Designing a minibinder against a GIY-YIG domain-containing protein

The target is a GIY-YIG domain-containing protein from Candidatus Curtissbacteria bacterium RIFOXYA1_FULL_41_14.

Target sequence: MYHFYILRCSDNSFYCGMTTDIDKRLKEHNSNSSRGAKYLRGKTPVSIVYTEKYLDIKSAMNRELQVKKWTRAKKEALIKGELELLKKL

Starting binder, the first reference: MEEKIEKIFSFIKEEEEYEEAKDEIIEFRKENNISKKEFEKIIMGVYEKAEGIPGGYEKAIKIFLEVLSRQ

Predicted starting complex, target first:
Amino acid sequence: MYHFYILRCSDNSFYCGMTTDIDKRLKEHNSNSSRGAKYLRGKTPVSIVYTEKYLDIKSAMNRELQVKKWTRAKKEALIKGELELLKKL
Amino acid sequence: MEEKIEKIFSFIKEEEEYEEAKDEIIEFRKENNISKKEFEKIIMGVYEKAEGIPGGYEKAIKIFLEVLSRQ
Repeated sequence: MYHFYILRCSDNSFYCGMTTDIDKRLKEHNSNSSRGAKYLRGKTPVSIVYTEKYLDIKSAMNRELQVKKWTRAKKEALIKGELELLKKL
Repeated sequence: MEEKIEKIFSFIKEEEEYEEAKDEIIEFRKENNISKKEFEKIIMGVYEKAEGIPGGYEKAIKIFLEVLSRQ
């Protein structure tokens, strides 16, 4: 089971990632250790604001690549579940 | 095992190096008789370490998508 996720950072930016264990990965990101993403240092604490589940790794990777390129407006629409608005954006 | 794949990613600077990296990762899996499930676990470990390196994140995904498609 693979999870695509979106984090809200302390500077109010969004960060997209994927993992096999959401709870473990969130703890790693919020720790002061090298196990969390280097990009997120200085932007912690972070919180999960959106997740999607995938059975296969390629689907999760493709989703991350797609959403990472989206505008903030599109990401916000996805997070809020405003799927009709997302289609128009 | 992760360490070898990580070293391959650390030296990629140009798109032509992507093909060499893919071939080396595929050869590494064959040489060690790594199962599909084990390989995916290794890929996830390398991906998570590549997170936060400028540019390394997108490179990792593109390379892994190609490598996983060749299984």

Every structure and every effect on binding described here comes from computation, not from experiment.

1. Q: Binder Met44 packs against target Tyr2, Met18, Thr19 and Ile57, while binder Glu48 hydrogen-bonds to target Thr19 and the Arg25 backbone. What do M44F and E48D do together? A: The design ranks worse. Phe44 reaches target Thr20 but leaves Tyr2 and Ile57, and the shorter Asp48 trades its hydrogen bonds for a salt bridge with Arg25. Either loss could be responsible.

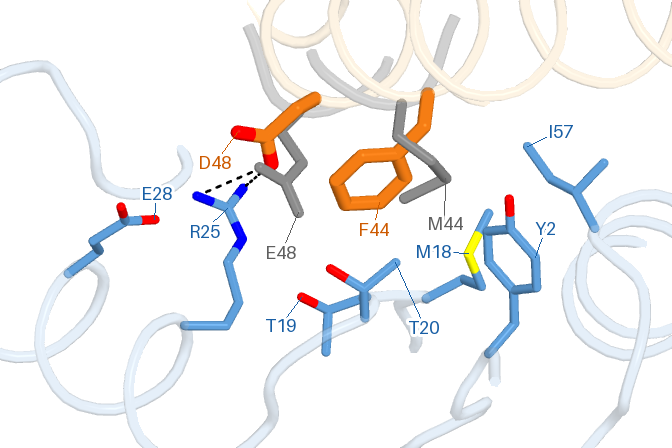
M44F and E48D near target Tyr2, Met18, Thr19, Arg25 and Ile57, with old side chains gray, new ones orange and target residues blue. Throughout, dashed lines are the polar contacts of just the one model drawn; only those that persist from model to model count as bonds in the text.

2. Q: Binder Ile53, in a loop, has no steady target contact, and binder Ser69 only grazes target Lys58. How does I53Y with S69D fare? A: Computed binding goes up, and this becomes the reference. Asp69 forms a salt bridge with target Lys58, Tyr53 brushes target Lys38, and binder Glu51 gains contacts with target Ala37 and Lys38. The new charge pair is a plausible cause, though neither mutation is tried alone.

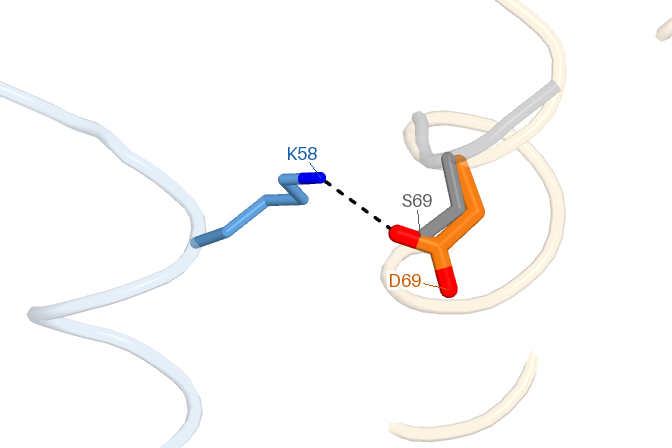
S69D beside target Lys58.

3. Q: Binder Phe64 rests on target Met61, and binder Leu68 on target Ile57 and Lys58. What follows from F64I with L68V? A: The predicted effect is negative. Ile64 still meets target Met61, but Val68 keeps only Ile57. Two smaller, beta-branched side chains may cover this patch less well, and both are less comfortable in a helix.

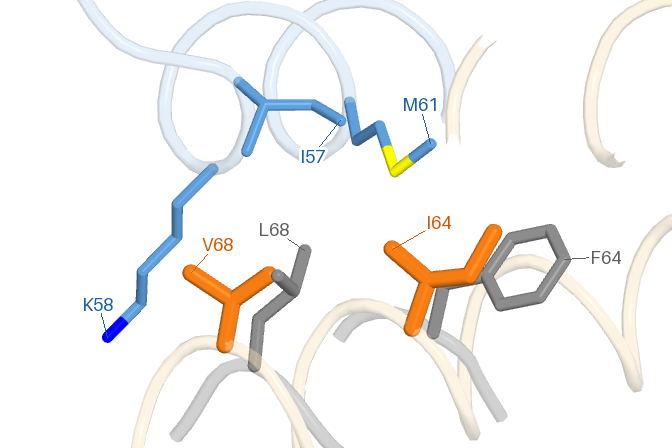
L68V and F64I with target Ile57, Lys58 and Met61.

4. Q: Binder Glu51 hydrogen-bonds to target Tyr15 and forms a salt bridge with Arg25, while binder Phe64 lies on target Met61. What happens with E51R and F64L? A: The variant ranks far lower. Leu64 keeps its contact, but Arg51 has no steady partner. Putting a positive charge where an acid paired with target Arg25 is probably the larger cost, although the two effects are not separated.

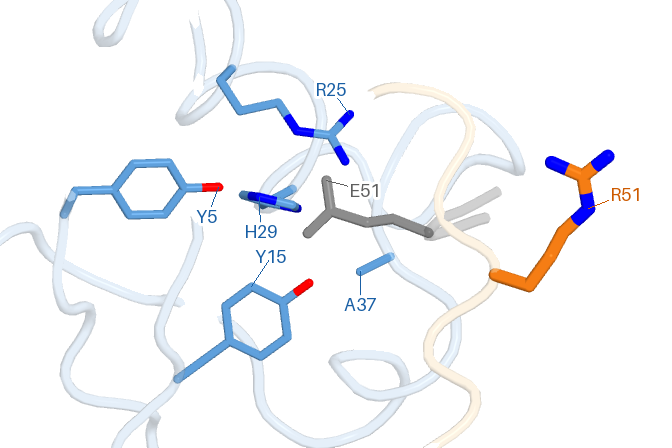
E51R near target Tyr15, Arg25 and Ala37.

5. Q: Binder Gly52 lightly touches target Ser34, Gly36, Ala37, Lys38 and Arg41. What does G52K do? A: Computed binding goes down. Lys52 finds no lasting contact, and binder Glu51 loses its hydrogen bond to target Tyr15. A long side chain may fit poorly where glycine lets the backbones approach, and the target's nearby positive charges could add repulsion.

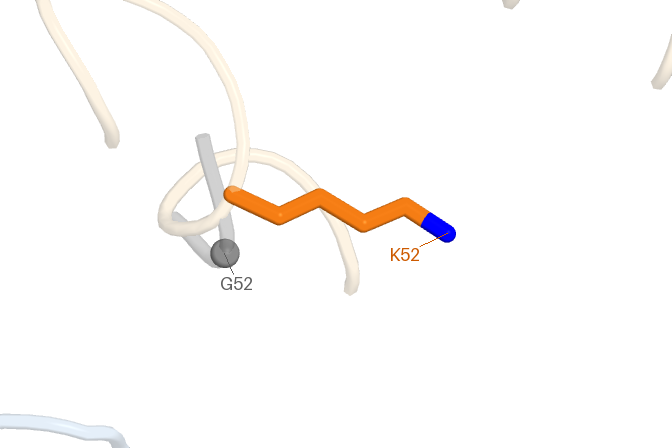
G52K, with the old binder laid onto the new pose and no target residue close enough to draw.

6. Q: Binder Glu48 hydrogen-bonds to target Thr19 and Arg25, and binder Phe64 packs against target Met61. How do E48S and F64R compare with the reference? A: They rank far worse, and the binder cannot be placed reliably on the target. Serine has little reach and arginine brings charge to a nonpolar contact, so either could be at fault.

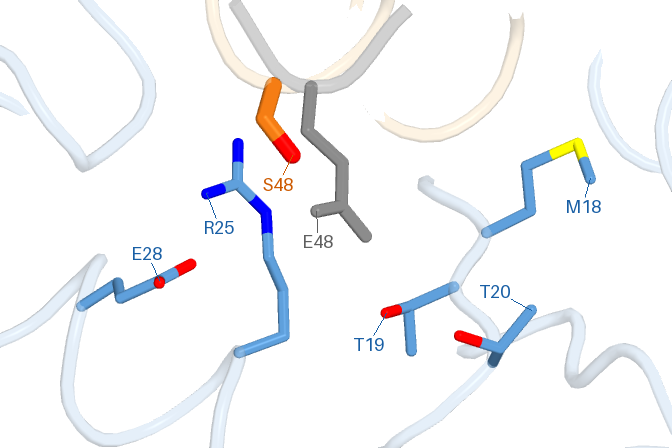
E48S laid onto the earlier design's pose, near target Thr19, Arg25 and Glu28.

7. Q: Binder Leu65, in the fourth helix, contacts target Lys58, Met61 and Asn62. What is the effect of L65P? A: The design ranks higher and becomes the reference. Pro65 keeps only target Met61, while binder Tyr57 gains a hydrogen bond to target Glu64 and binder Met44 reaches target Thr20. Proline usually strains a helix and might reposition this one, but the contacts do not clearly explain the gain.

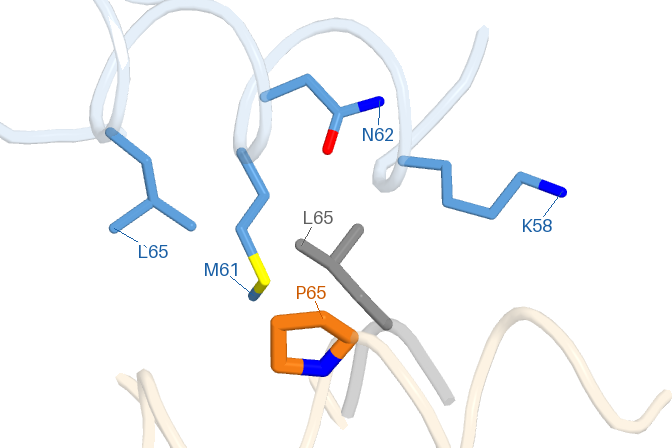
L65P with target Lys58, Met61, Asn62 and Leu65.

8. Q: Binder Tyr47 packs against target Met18 and Glu64 and hydrogen-bonds to the latter. How does Y47W fare? A: The predicted effect is strongly negative. Trp47 keeps those contacts and adds target Met61, while binder Glu51 now lies near the like charge of target Glu64. The bulkier ring may disturb a close fit, though the contacts hardly account for so large a drop.

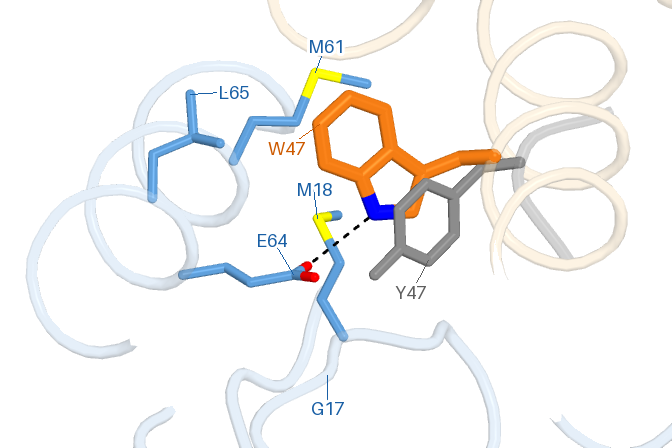
Y47W among target Met18, Met61 and Glu64.

9. Q: Binder Ile43 leans on target Ile57, and binder Tyr47 on target Met18 and Glu64. What comes of I43K with Y47S? A: The pair ranks far lower, with no dependable model of the complex. Losing the aromatic ring and placing a charge by target Ile57 probably both weaken the nonpolar centre of the interface, in unknown shares.

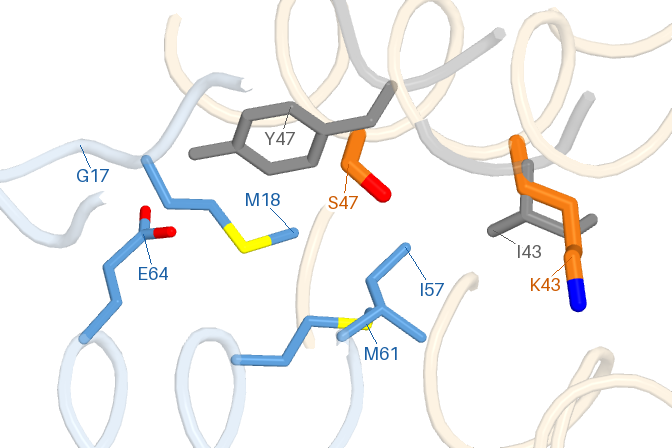
Y47S and I43K near target Met18, Ile57, Met61 and Glu64.

10. Q: Binder Glu40 touches target Ile57, and the binder's loop residue Pro54 touches target Lys38. What do E40D and P54L do? A: Computed binding goes down. Both new residues keep the same partners, but binder Glu48 loses its backbone hydrogen bond with target Arg25 and binder Tyr57 stops packing on target Lys68. Other contacts appear, so the cause is unclear.

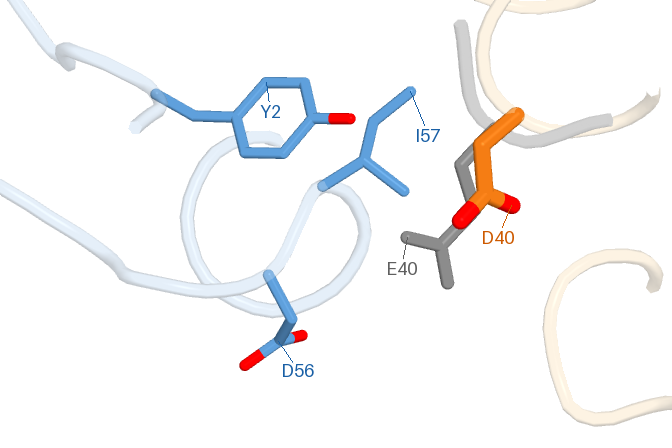
E40D near target Tyr2, Asp56 and Ile57.

11. Q: Binder Leu68 sits against target Ile57, Lys58 and Met61. How does L68F rank? A: Far worse. Phe68 touches the same residues, but hydrogen bonds vanish elsewhere, from binder Tyr47 to target Glu64 and from binder Glu48 to target Thr19 and Arg25. The larger ring may lever the binder out of position.

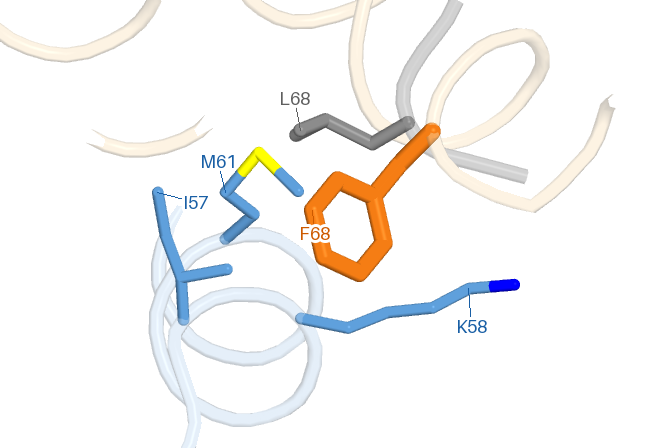
L68F against target Ile57, Lys58 and Met61.

12. Q: Binder Tyr57 hydrogen-bonds to target Glu64 and Lys68 and packs against the lysine. What happens with Y57R? A: Computed binding falls sharply. Arg57 forms a salt bridge with target Glu64, packs against Tyr15 and hydrogen-bonds to the Cys16 backbone, but it also sits near the positive Lys68. Repulsion and the cost of confining a large charged group may outweigh the new bonds.

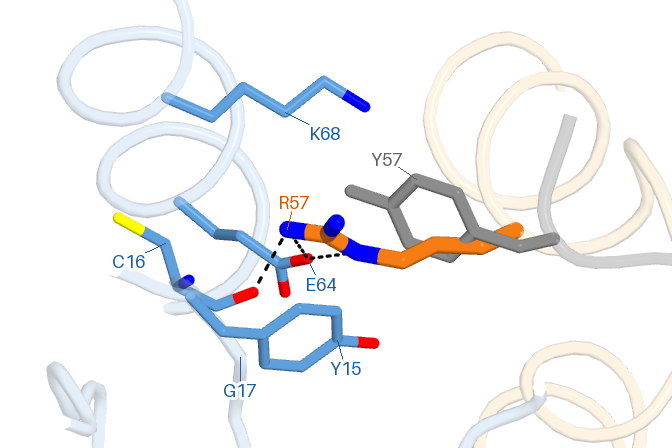
Y57R with target Tyr15, Cys16, Glu64 and Lys68.

13. Q: Binder Pro54 contacts target Lys38, and binder Tyr57 bonds to target Glu64 and Lys68. What if P54E accompanies Y57R? A: Again the design ranks far below the reference. Glu54 packs against target Lys38 without a salt bridge, and Arg57 repeats its contacts from trial 12. The arginine, costly by itself, is the likely cause.

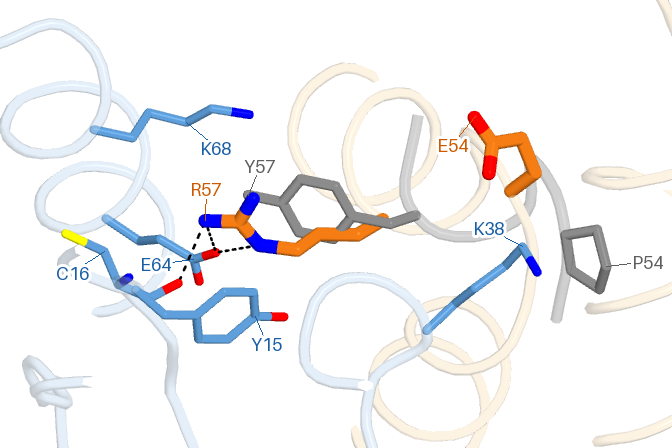
Y57R and P54E with target Tyr15, Lys38, Glu64 and Lys68.

14. Q: With binder Pro54 resting on target Lys38, what does P54E do alone? A: The ranking is essentially unchanged, and the reference stays. Glu54 preserves the packing but forms no charge pair. This contact apparently does not need proline, which supports attributing the drop in trial 13 to Arg57.

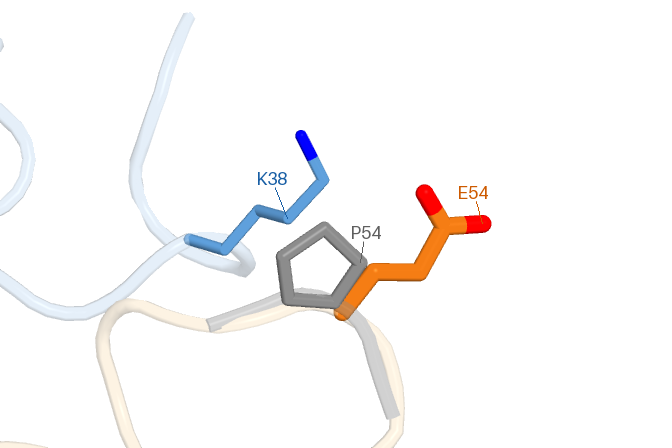
P54E beside target Lys38.

15. Q: Binder Glu40 touches target Ile57, and the backbone of binder Gly52 now hydrogen-bonds to target Arg41. How does E40D with G52E fare? A: The predicted effect is negative. Asp40 keeps its contact, while Glu52 gives up the bond to target Arg41 for packing on Ser34 and a salt bridge with Arg35. Both charges have now ranked below glycine here, suggesting limited room, but E40D also appears in trial 10 and could be responsible.

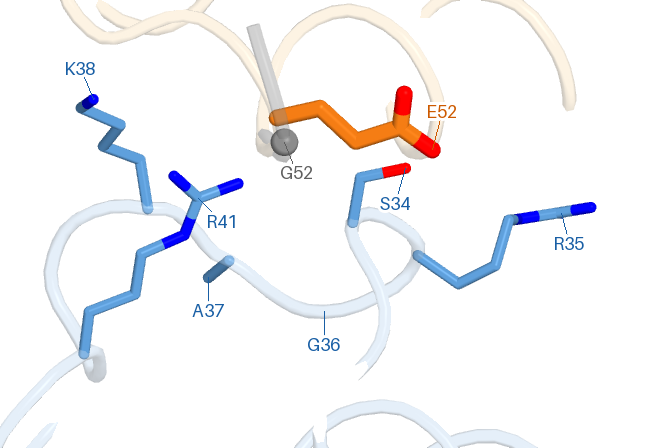
G52E near target Ser34, Arg35 and Arg41.

16. Q: Binder Tyr57 makes hydrogen bonds with target Glu64 and Lys68. What is the effect of Y57A? A: It ranks better and becomes the reference. Ala57 scarcely reaches either residue. Binder Glu40 regains a hydrogen bond to target Tyr2, and binder Tyr47 gains contacts with target Met61 and the Met18 backbone, although binder Glu48 loses its hydrogen bonds. A small, neutral side chain may let the rest of the interface settle more closely.

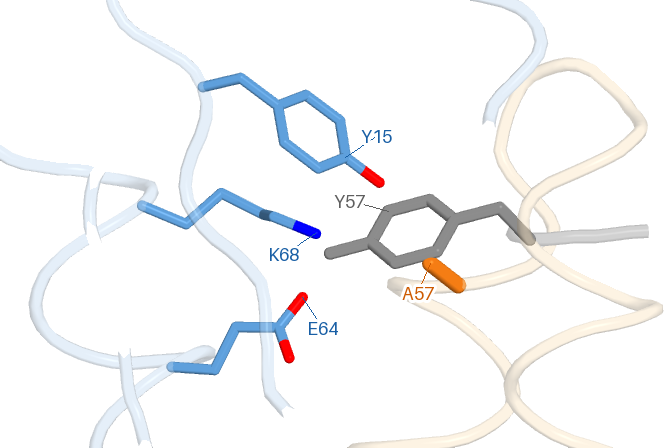
Y57A near target Tyr15, Glu64 and Lys68.

The best design carries I53Y, S69D, L65P and Y57A. It ranks far above the start, and its interface is predicted with confidence.

Final binder: MEEKIEKIFSFIKEEEEYEEAKDEIIEFRKENNISKKEFEKIIMGVYEKAEGYPGGAEKAIKIFPEVLDRQ

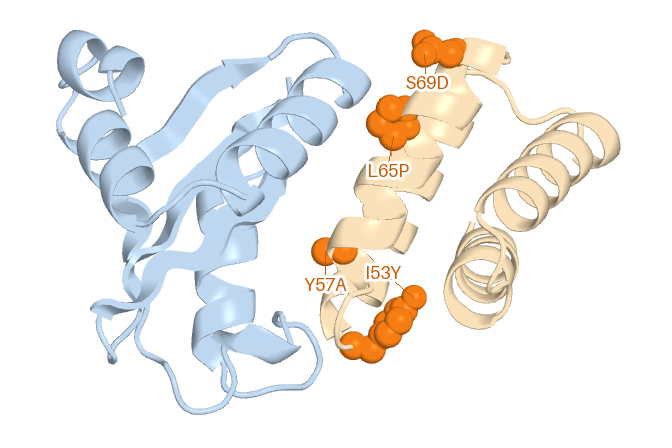
The final complex, with the target pale blue, the binder pale orange and side chains that differ from the start as orange spheres.

The predictions favor close-fitting, mostly nonpolar side chains over target Met18, Ile57 and Met61, supplied by binder Ile43, Met44, Tyr47, Ile61, Phe64 and Leu68. Size matters: tryptophan at binder position 47 and phenylalanine at 68 each rank far worse. Tyr47 also offers hydrogen bonds to target Glu64 and the Met18 backbone.

Around this centre, the models favor acids facing the target's positive residues, with binder Glu51 at target Arg25 and binder Asp69 at target Lys58. Binder Glu40 and Glu48 are worth keeping too, though the evidence for all four comes from paired mutations. The preferred residues at binder positions 52, 57 and 65 are compact: glycine, alanine and proline. Position 54 tolerates glutamate. Avoid positive charges at binder positions 52 and 57, and probably at 51, and do not assume that an extra contact or salt bridge raises computed binding.